Researcher: The target is an FHA domain-containing protein from Nocardia: MRKGDAMAIGTFSYTDADGNGRVLTDPIDTIAYNVQLWMDAEVVNHTDTTAWLHEAEDGDGCSRPLAPGDRIQLGDLVSSVVFG

The starting binder is a nanobody, numbered sequentially along its chain: QVQLVESGGGVVQTGDSLMLSCTVSGHTSGVNAVGWFRQTPRKQREFVAAILTASGETIYGNSVKGRFTVSRDNAKNMVYLRMNSLKPEDTAVYFCAVTLPREFEVGKPSEYHYWGQGTQVTVSS

A model of the two together, with the target as the first chain:
Amino acid sequence: MRKGDAMAIGTFSYTDADGNGRVLTDPIDTIAYNVQLWMDAEVVNHTDTTAWLHEAEDGDGCSRPLAPGDRIQLGDLVSSVVFG
Amino acid sequence: QVQLVESGGGVVQTGDSLMLSCTVSGHTSGVNAVGWFRQTPRKQREFVAAILTASGETIYGNSVKGRFTVSRDNAKNMVYLRMNSLKPEDTAVYFCAVTLPREFEVGKPSEYHYWGQGTQVTVSS
């Protein structure tokens, strides 16, 4: 149903591997955003679109959903996020 | 061009509350966050708090979490920093700043492109 360059509206935030807060604003749907996450990072999806948290870079590997408005404390590897 | 003016600084006692205001004016449609930073004479600029424009999410530095609250009034183009349970260690010049990139490190001063001139907060023991 999704057309190419639609955007997830809002913000996606996380703690990177160095402990620094990072923000993605209005991320483009279907694009893989490679991330380096702190191993106990809290990840927050304040967009209107499901964030798919992928084990490998470039949207590869197993994934799990983080619904719009949800947050999660990670306990496993996430290397990329894809919206939609 | 974005202009920022802080107000509300002053001298207070340990345990007091104080609210700072930041007026954000000019070409504000590209602002992705409004952040508060503070600086003491011998230290680098410390991240205090930010509010993300697109979602309204607030993010806090570890030293102020639970004591400070950032909020906004979009109709007035104002961002506020409410500081509770103030300690002498909170004494600093407080700056508001804005970042324009859509992807950024929220606590990194170099990510912020426009800055106010600062307002002094002094907390007496």

Where do they meet?

Modeller: Mainly on the target's strands. The binder's CDR3 runs alongside target N20 to T25, pairing backbone to backbone with G21, V23 and T25. Its CDR2 covers target G10, T11, S13, V23 and H46. All structures and changes in binding here are computed, not measured. Each mutant is compared with the template, the best design so far.

Researcher: Say we engineer T53V and E105I into the binder. T53 has no steady contact. E105 lies against target N20 and R22, hydrogen-bonding to the first and forming a salt bridge with the second, but also sits near the like-charged D16. Gain, loss or no real change?

Modeller: A predicted gain, and this mutant becomes the template. I105 gives up the polar bonds but still rests on N20 and R22, while V53 makes no steady contact. Relieving repulsion from D16 may help, though neither replacement can take sole credit.

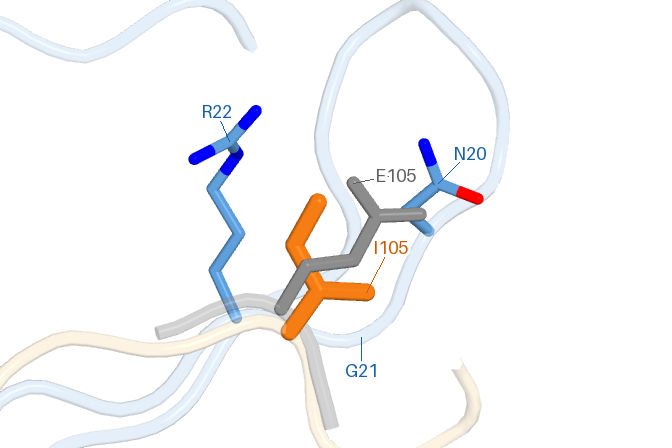
E105I beside target N20, G21 and R22, with the old side chain gray, the new one orange and target residues blue. Each close-up shows one of several predicted models, with close polar atoms joined by dashes; the text counts only contacts that most of the models share.

Researcher: Binder R102 packs against target T25, pairs with its backbone and also hydrogen-bonds to the backbone of D26. Does the R102Y mutant hold on more tightly?

Modeller: Seemingly not. Its predicted grip is far looser, and it finds no reliable placement on the target. Losing arginine's hydrogen bonds could matter, but without a trustworthy structure the cause stays open.

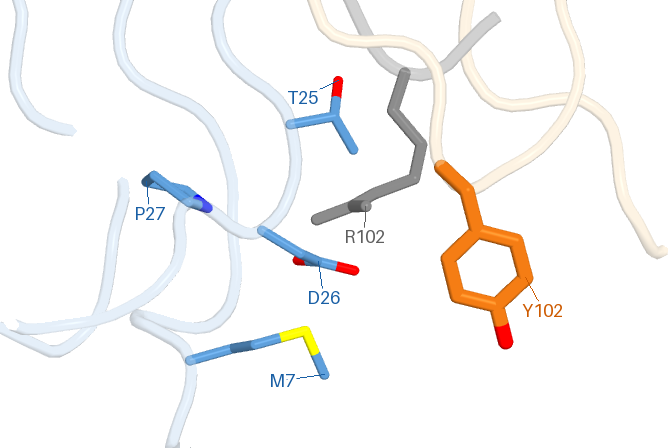
R102Y with target M7, T25, D26 and P27.

Researcher: Suppose we swap in P101R. This CDR3 proline has no lasting contact with the target. Would that be an upgrade?

Modeller: Yes, a predicted upgrade, and it joins the template. R101 makes no steady contact either, and its neighbour R102 stops packing on target T25, so the contacts don't explain the gain. Removing proline's backbone constraint may let the loop settle differently.

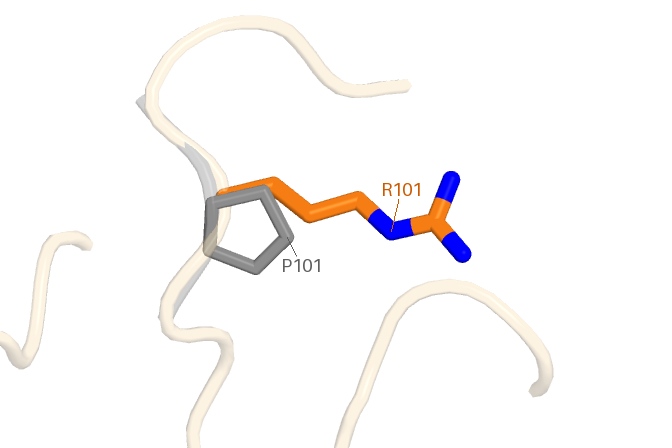
P101R, with no target residue near enough to draw.

Researcher: In CDR2, E57 hydrogen-bonds to target S13 and H46 and leans on H46. What happens if we go with E57L?

Modeller: Predicted binding gets much weaker, with no dependable binding position. Leucine's side chain cannot hydrogen-bond, so it probably leaves the serine and histidine without a polar partner.

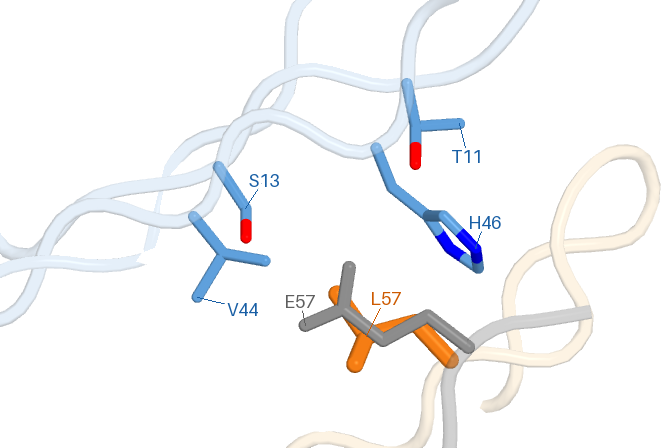
E57L with target T11, S13, V44 and H46.

Researcher: Binder S55 sits against target T11 and hydrogen-bonds to it. Is S55Q an upgrade or a downgrade?

Modeller: A large predicted downgrade, leaving the binder's placement uncertain. Glutamine can also hydrogen-bond, but its longer side chain may overshoot a partner that serine reaches at close range.

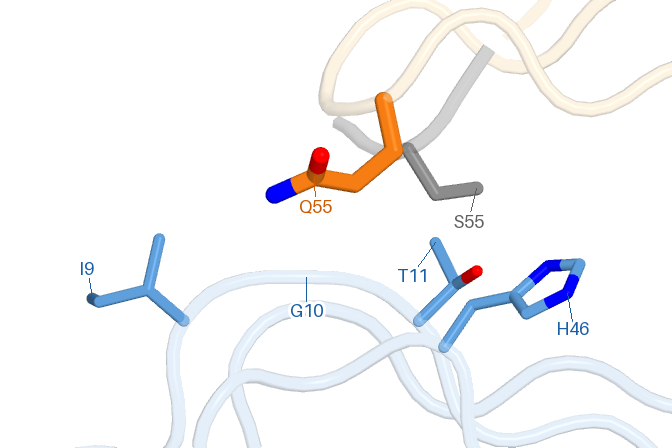
S55Q with target I9, G10, T11 and H46.

Researcher: Now N32Y with S55G. N32, in CDR1, only grazes target T25, and S55 has that bond to T11. True or false: this mutant costs binding.

Modeller: True, the predicted loss is large, and no convincing complex emerges. Glycine lacks serine's hydroxyl, which fits a need for a short polar side chain here, but the bulky tyrosine could also be responsible.

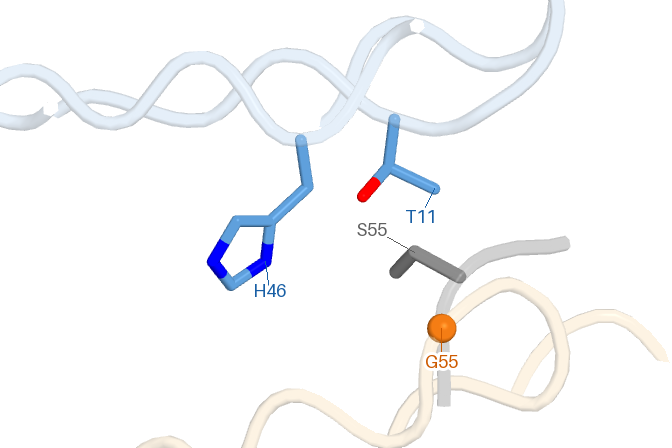
S55G with target T11 and H46.

Researcher: Say we combine R102L and F104W. R102 hydrogen-bonds with target T25 and D26, while F104 pairs with the backbone of target V23 and packs against it. Gain, loss or no real change?

Modeller: A heavy predicted loss, with no credible docked structure. Both replacements fall in the paired stretch of CDR3. Leucine removes a polar side chain and tryptophan may crowd V23, but their effects can't be separated.

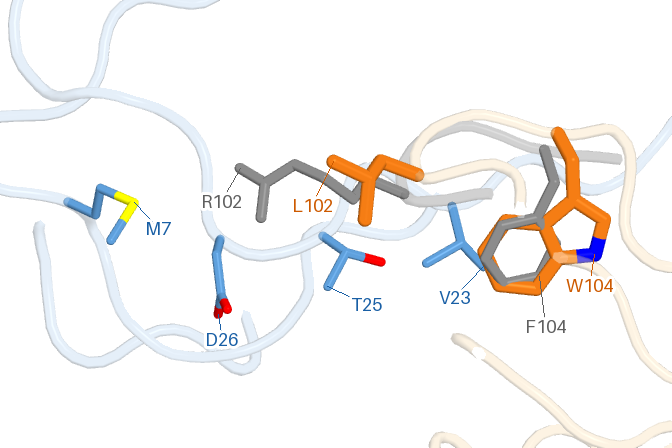
R102L and F104W with target M7, V23, T25 and D26.

Researcher: Take R102Y again, on the template carrying R101. The old R102 bonds to target T25 and D26 without packing on T25. Does this mutant hold on more tightly?

Modeller: Seemingly yes, by the prediction, and it becomes the template. Y102 loses the D26 bond, keeps the backbone bonds to T25, and lays its ring against target R2 and T25. The only difference from the earlier R102Y mutant is P101R, so proline may have kept the loop from accommodating the ring. A replacement's value can depend on its neighbour.

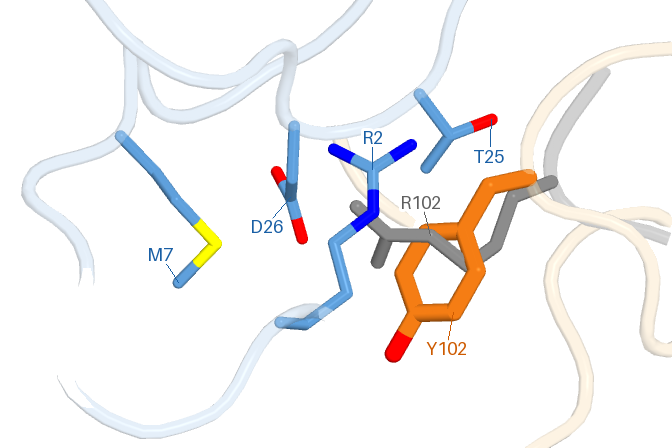
R102Y with target R2, M7, T25 and D26.

Researcher: Suppose we swap in G30D and L52A. G30, in CDR1, has no steady contact, and L52, in CDR2, rests on target T11 and V23. An upgrade?

Modeller: No, a severe predicted downgrade, with no reliable placement. Alanine removes most of a hydrophobic side chain, while aspartate may restrict a loop that had a flexible glycine. Either could contribute.

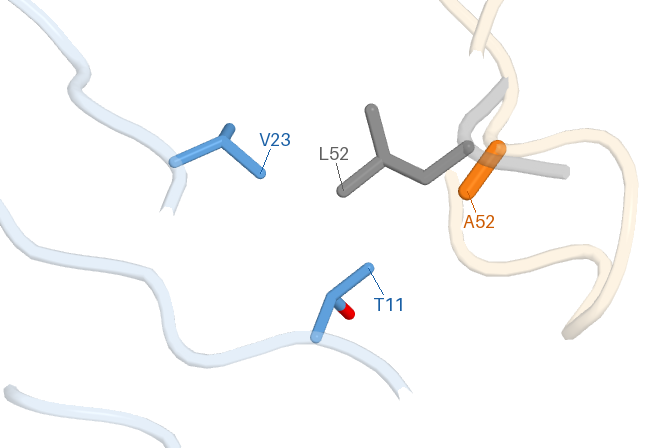
L52A laid onto the earlier design's pose, with target T11 and V23.

Researcher: What happens if we pair L52A with V31I? L52 covers target T11 and V23, and V31, in CDR1, makes no regular contact.

Modeller: Predicted binding gets weaker. A52 just brushes T11 and no longer reaches V23, while I31 stays out of steady contact. The lost packing is the likelier cause.

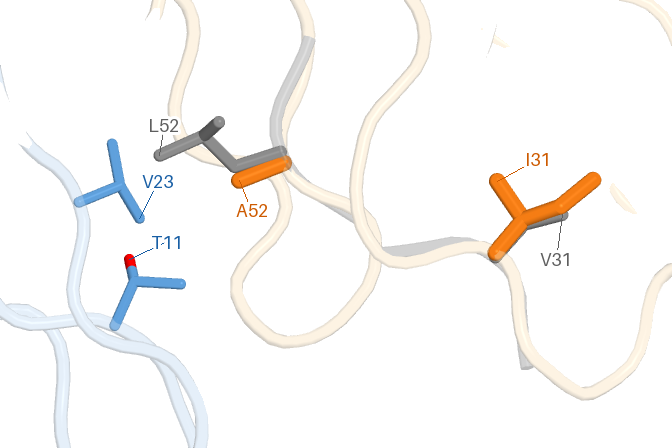
L52A and V31I, with target T11 and V23.

Researcher: And L52A alone, trimming the leucine that lies over target T11 and V23: upgrade or downgrade?

Modeller: A predicted downgrade, this time attributable to position 52. Only a faint touch on T11 remains, so leucine probably supplies the reach to cover both residues. The drop is milder than with G30D, suggesting that aspartate added harm there.

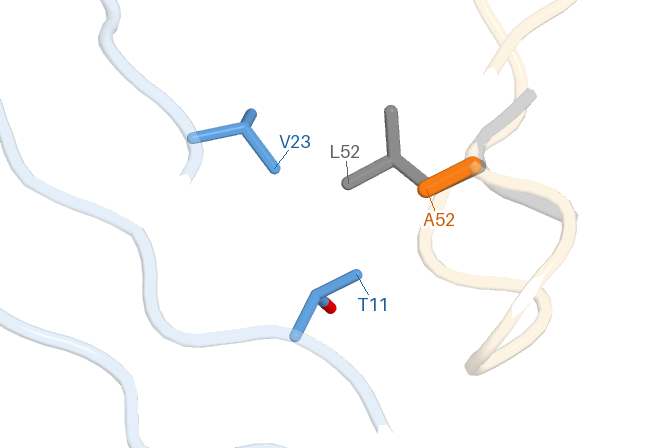
L52A with target T11 and V23.

Researcher: Binder I59, in CDR2, skims target V23. True or false: I59F costs binding.

Modeller: True, the prediction is a loss. F59 brushes target S13 and V23 without settling firmly on either. The ring may fit this edge poorly, though such light contacts explain little.

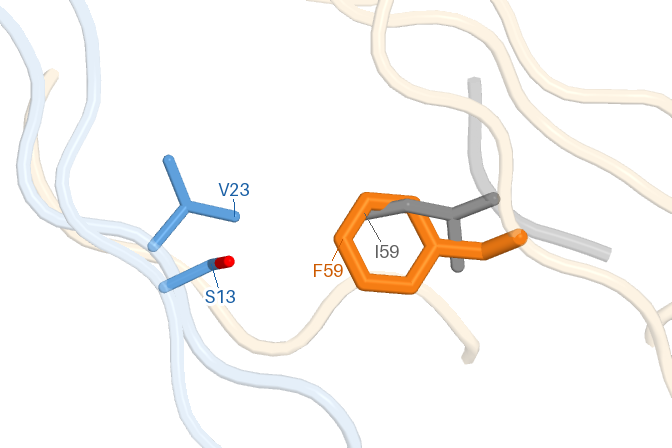
I59F with target S13 and V23.

Researcher: Say we engineer in Y102E. The tyrosine lies against target R2 and T25, and its backbone bonds to T25. Gain, loss or no real change?

Modeller: A large predicted loss. E102 retains the backbone bonds, but the packing on R2 and T25 disappears, as does binder N32's packing on T25. No salt bridge to R2 forms in return. The ring's broad surface appears to matter, and a negative charge near target D26 may also hurt.

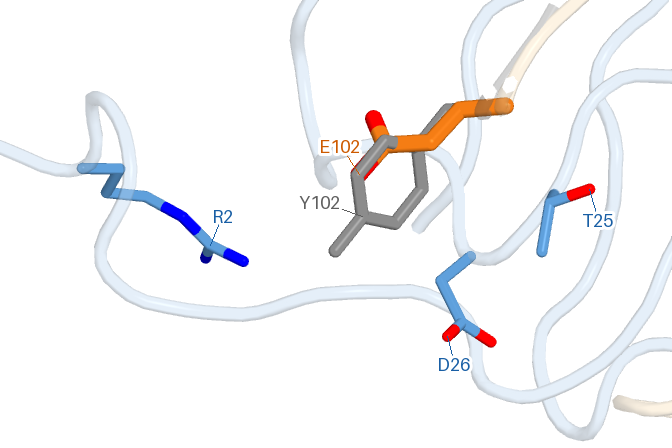
Y102E with target R2, T25 and D26.

Researcher: Next is L52A with H113N. L52 packs against target T11 and V23, and H113, in CDR3, has no stable contact. Does this mutant hold on more tightly?

Modeller: Seemingly not; its modelled grip loosens. A52 hardly meets T11, and N113 gains no steady contact. This resembles L52A alone, so the missing leucine is probably enough to account for it.

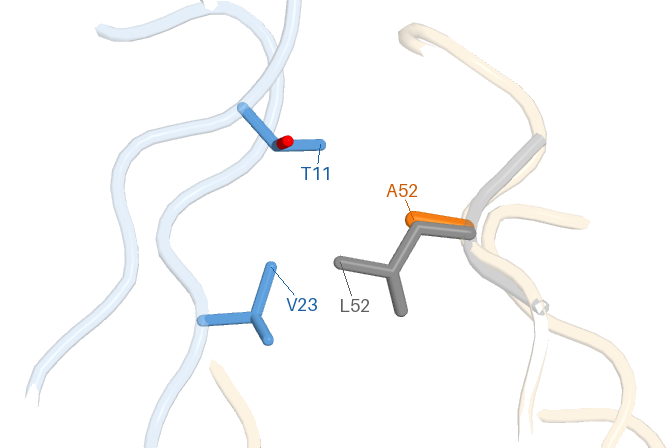
L52A with target T11 and V23.

Researcher: Suppose L52A, at that same T11 and V23 patch, comes with G56D, a CDR2 position with no steady contact. An upgrade?

Modeller: No, more of a wash in the prediction, so the template stays. A52 again only grazes T11, and D56 finds no steady partner. Since L52A alone is worse, aspartate may compensate, perhaps through loop shape, but the contacts don't show how.

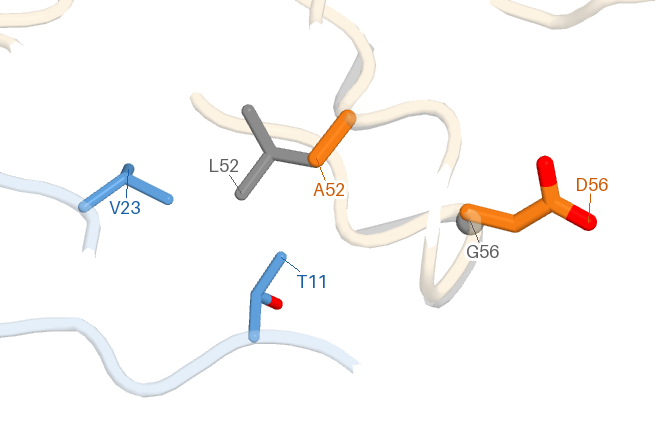
L52A and G56D, with target T11 and V23.

Researcher: What happens if we go with G56D and I59L? G56 makes no lasting contact, and I59 lightly touches target V23.

Modeller: Nothing really; predicted binding is roughly unchanged, and neither replacement is kept. L59 skims V23 as isoleucine does, and D56 stays uninvolved. Whatever aspartate offers alongside A52, no net benefit appears here.

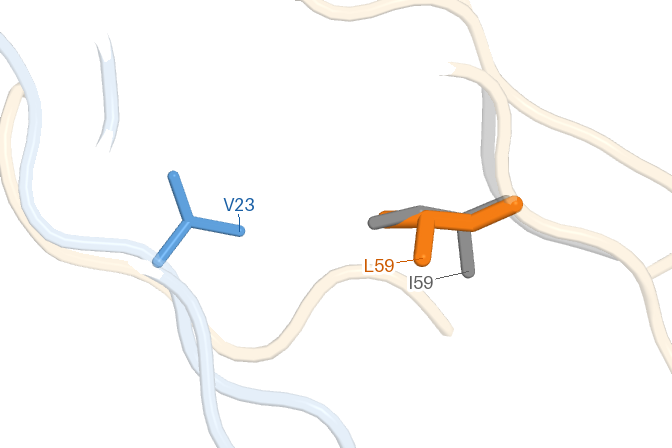
I59L with target V23.

Researcher: Binder I105 rests on target N20 and R22. Is I105Q an upgrade or a downgrade?

Modeller: A predicted downgrade. Q105 hydrogen-bonds to both residues, and binder Y102 picks up packing on target M1, but position 105 stops packing on R22. Exposed hydrogen bonds compete with water, so they may be worth less than isoleucine's cover over the arginine's hydrocarbon stem.

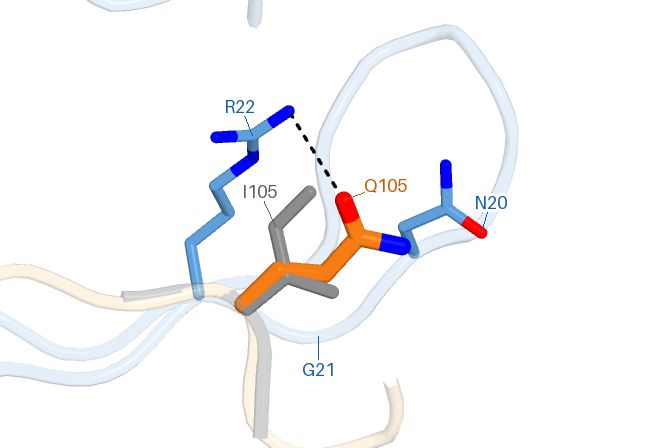
I105Q with target N20, G21 and R22.

Researcher: Now I59L alone, where isoleucine just brushes target V23. True or false: it costs binding.

Modeller: False; predicted binding is retained but no better, so I59 stays. Leucine makes the same light contact. This position seems to accept a similarly sized aliphatic side chain more readily than phenylalanine's ring.

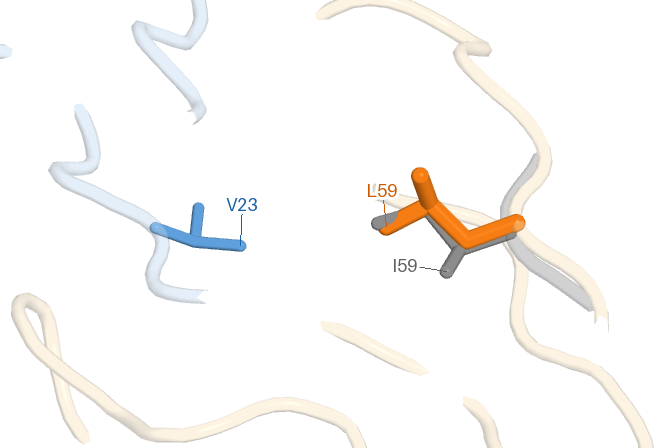
I59L with target V23.

Researcher: Say we combine E103I and I105Y. Binder E103 lies against target L24 and Y33, and I105 against N20 and R22. Gain, loss or no real change?

Modeller: A large predicted loss. Both new side chains pack on the same residues as before, so the contacts don't explain it. Tyrosine may be too bulky at 105, or position 103 may need glutamate's charge or shape. Neither replacement appears alone.

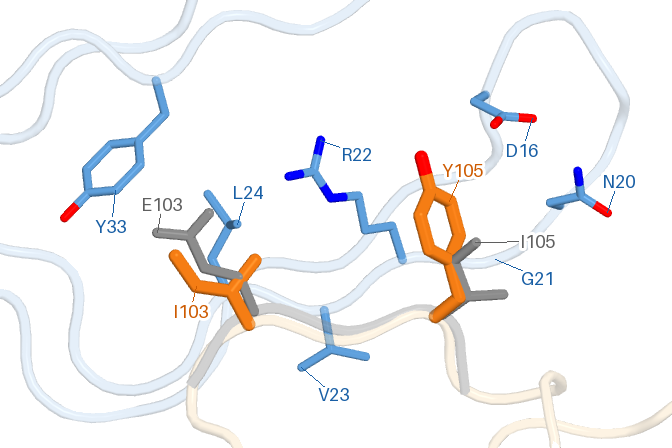
E103I and I105Y with target D16, N20, G21, R22, V23, L24 and Y33.

Researcher: Which design comes out best overall?

Modeller: The template carrying T53V, P101R, R102Y and E105I. It is predicted to bind far better than the start, with moderate confidence in the interface.

Its sequence is: QVQLVESGGGVVQTGDSLMLSCTVSGHTSGVNAVGWFRQTPRKQREFVAAILVASGETIYGNSVKGRFTVSRDNAKNMVYLRMNSLKPEDTAVYFCAVTLRYEFIVGKPSEYHYWGQGTQVTVSS

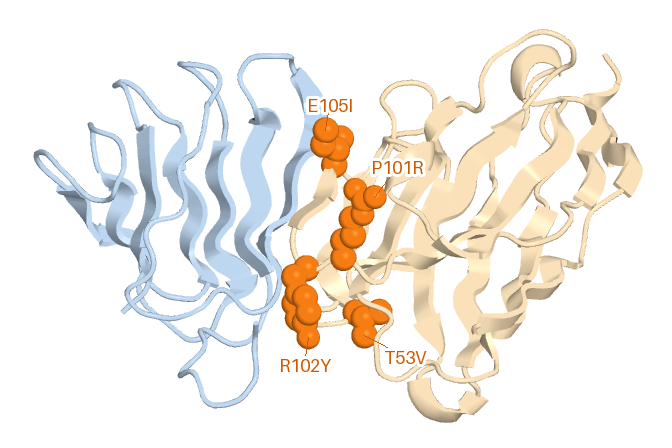
The final complex, with the target pale blue, the binder pale orange and side chains that differ from the start as orange spheres.

Researcher: So what does this target want from a binder?

Modeller: The predictions favor a CDR3 that extends the target's sheet, with binder Y102, F104 and V106 pairing backbone to backbone with target T25, V23 and G21. Side-chain packing builds on that: tyrosine at 102 against target R2 and T25, provided 101 is arginine rather than proline, and isoleucine at 105 across target N20 and R22. The best design also keeps F104 on target V23 and E103 on L24 and Y33, though both are only ever replaced alongside another residue.

In CDR2, the predictions favor leucine at 52 over target T11 and V23, a short polar serine at 55 for T11, and glutamate at 57 to hydrogen-bond with S13 and H46. Position 59 takes isoleucine or leucine.

They argue against shrinking 52 on its own, lengthening 55 to glutamine, making 57 hydrophobic, putting phenylalanine at 59 or glutamate at 102, and trading the packing at 105 for glutamine's hydrogen bonds.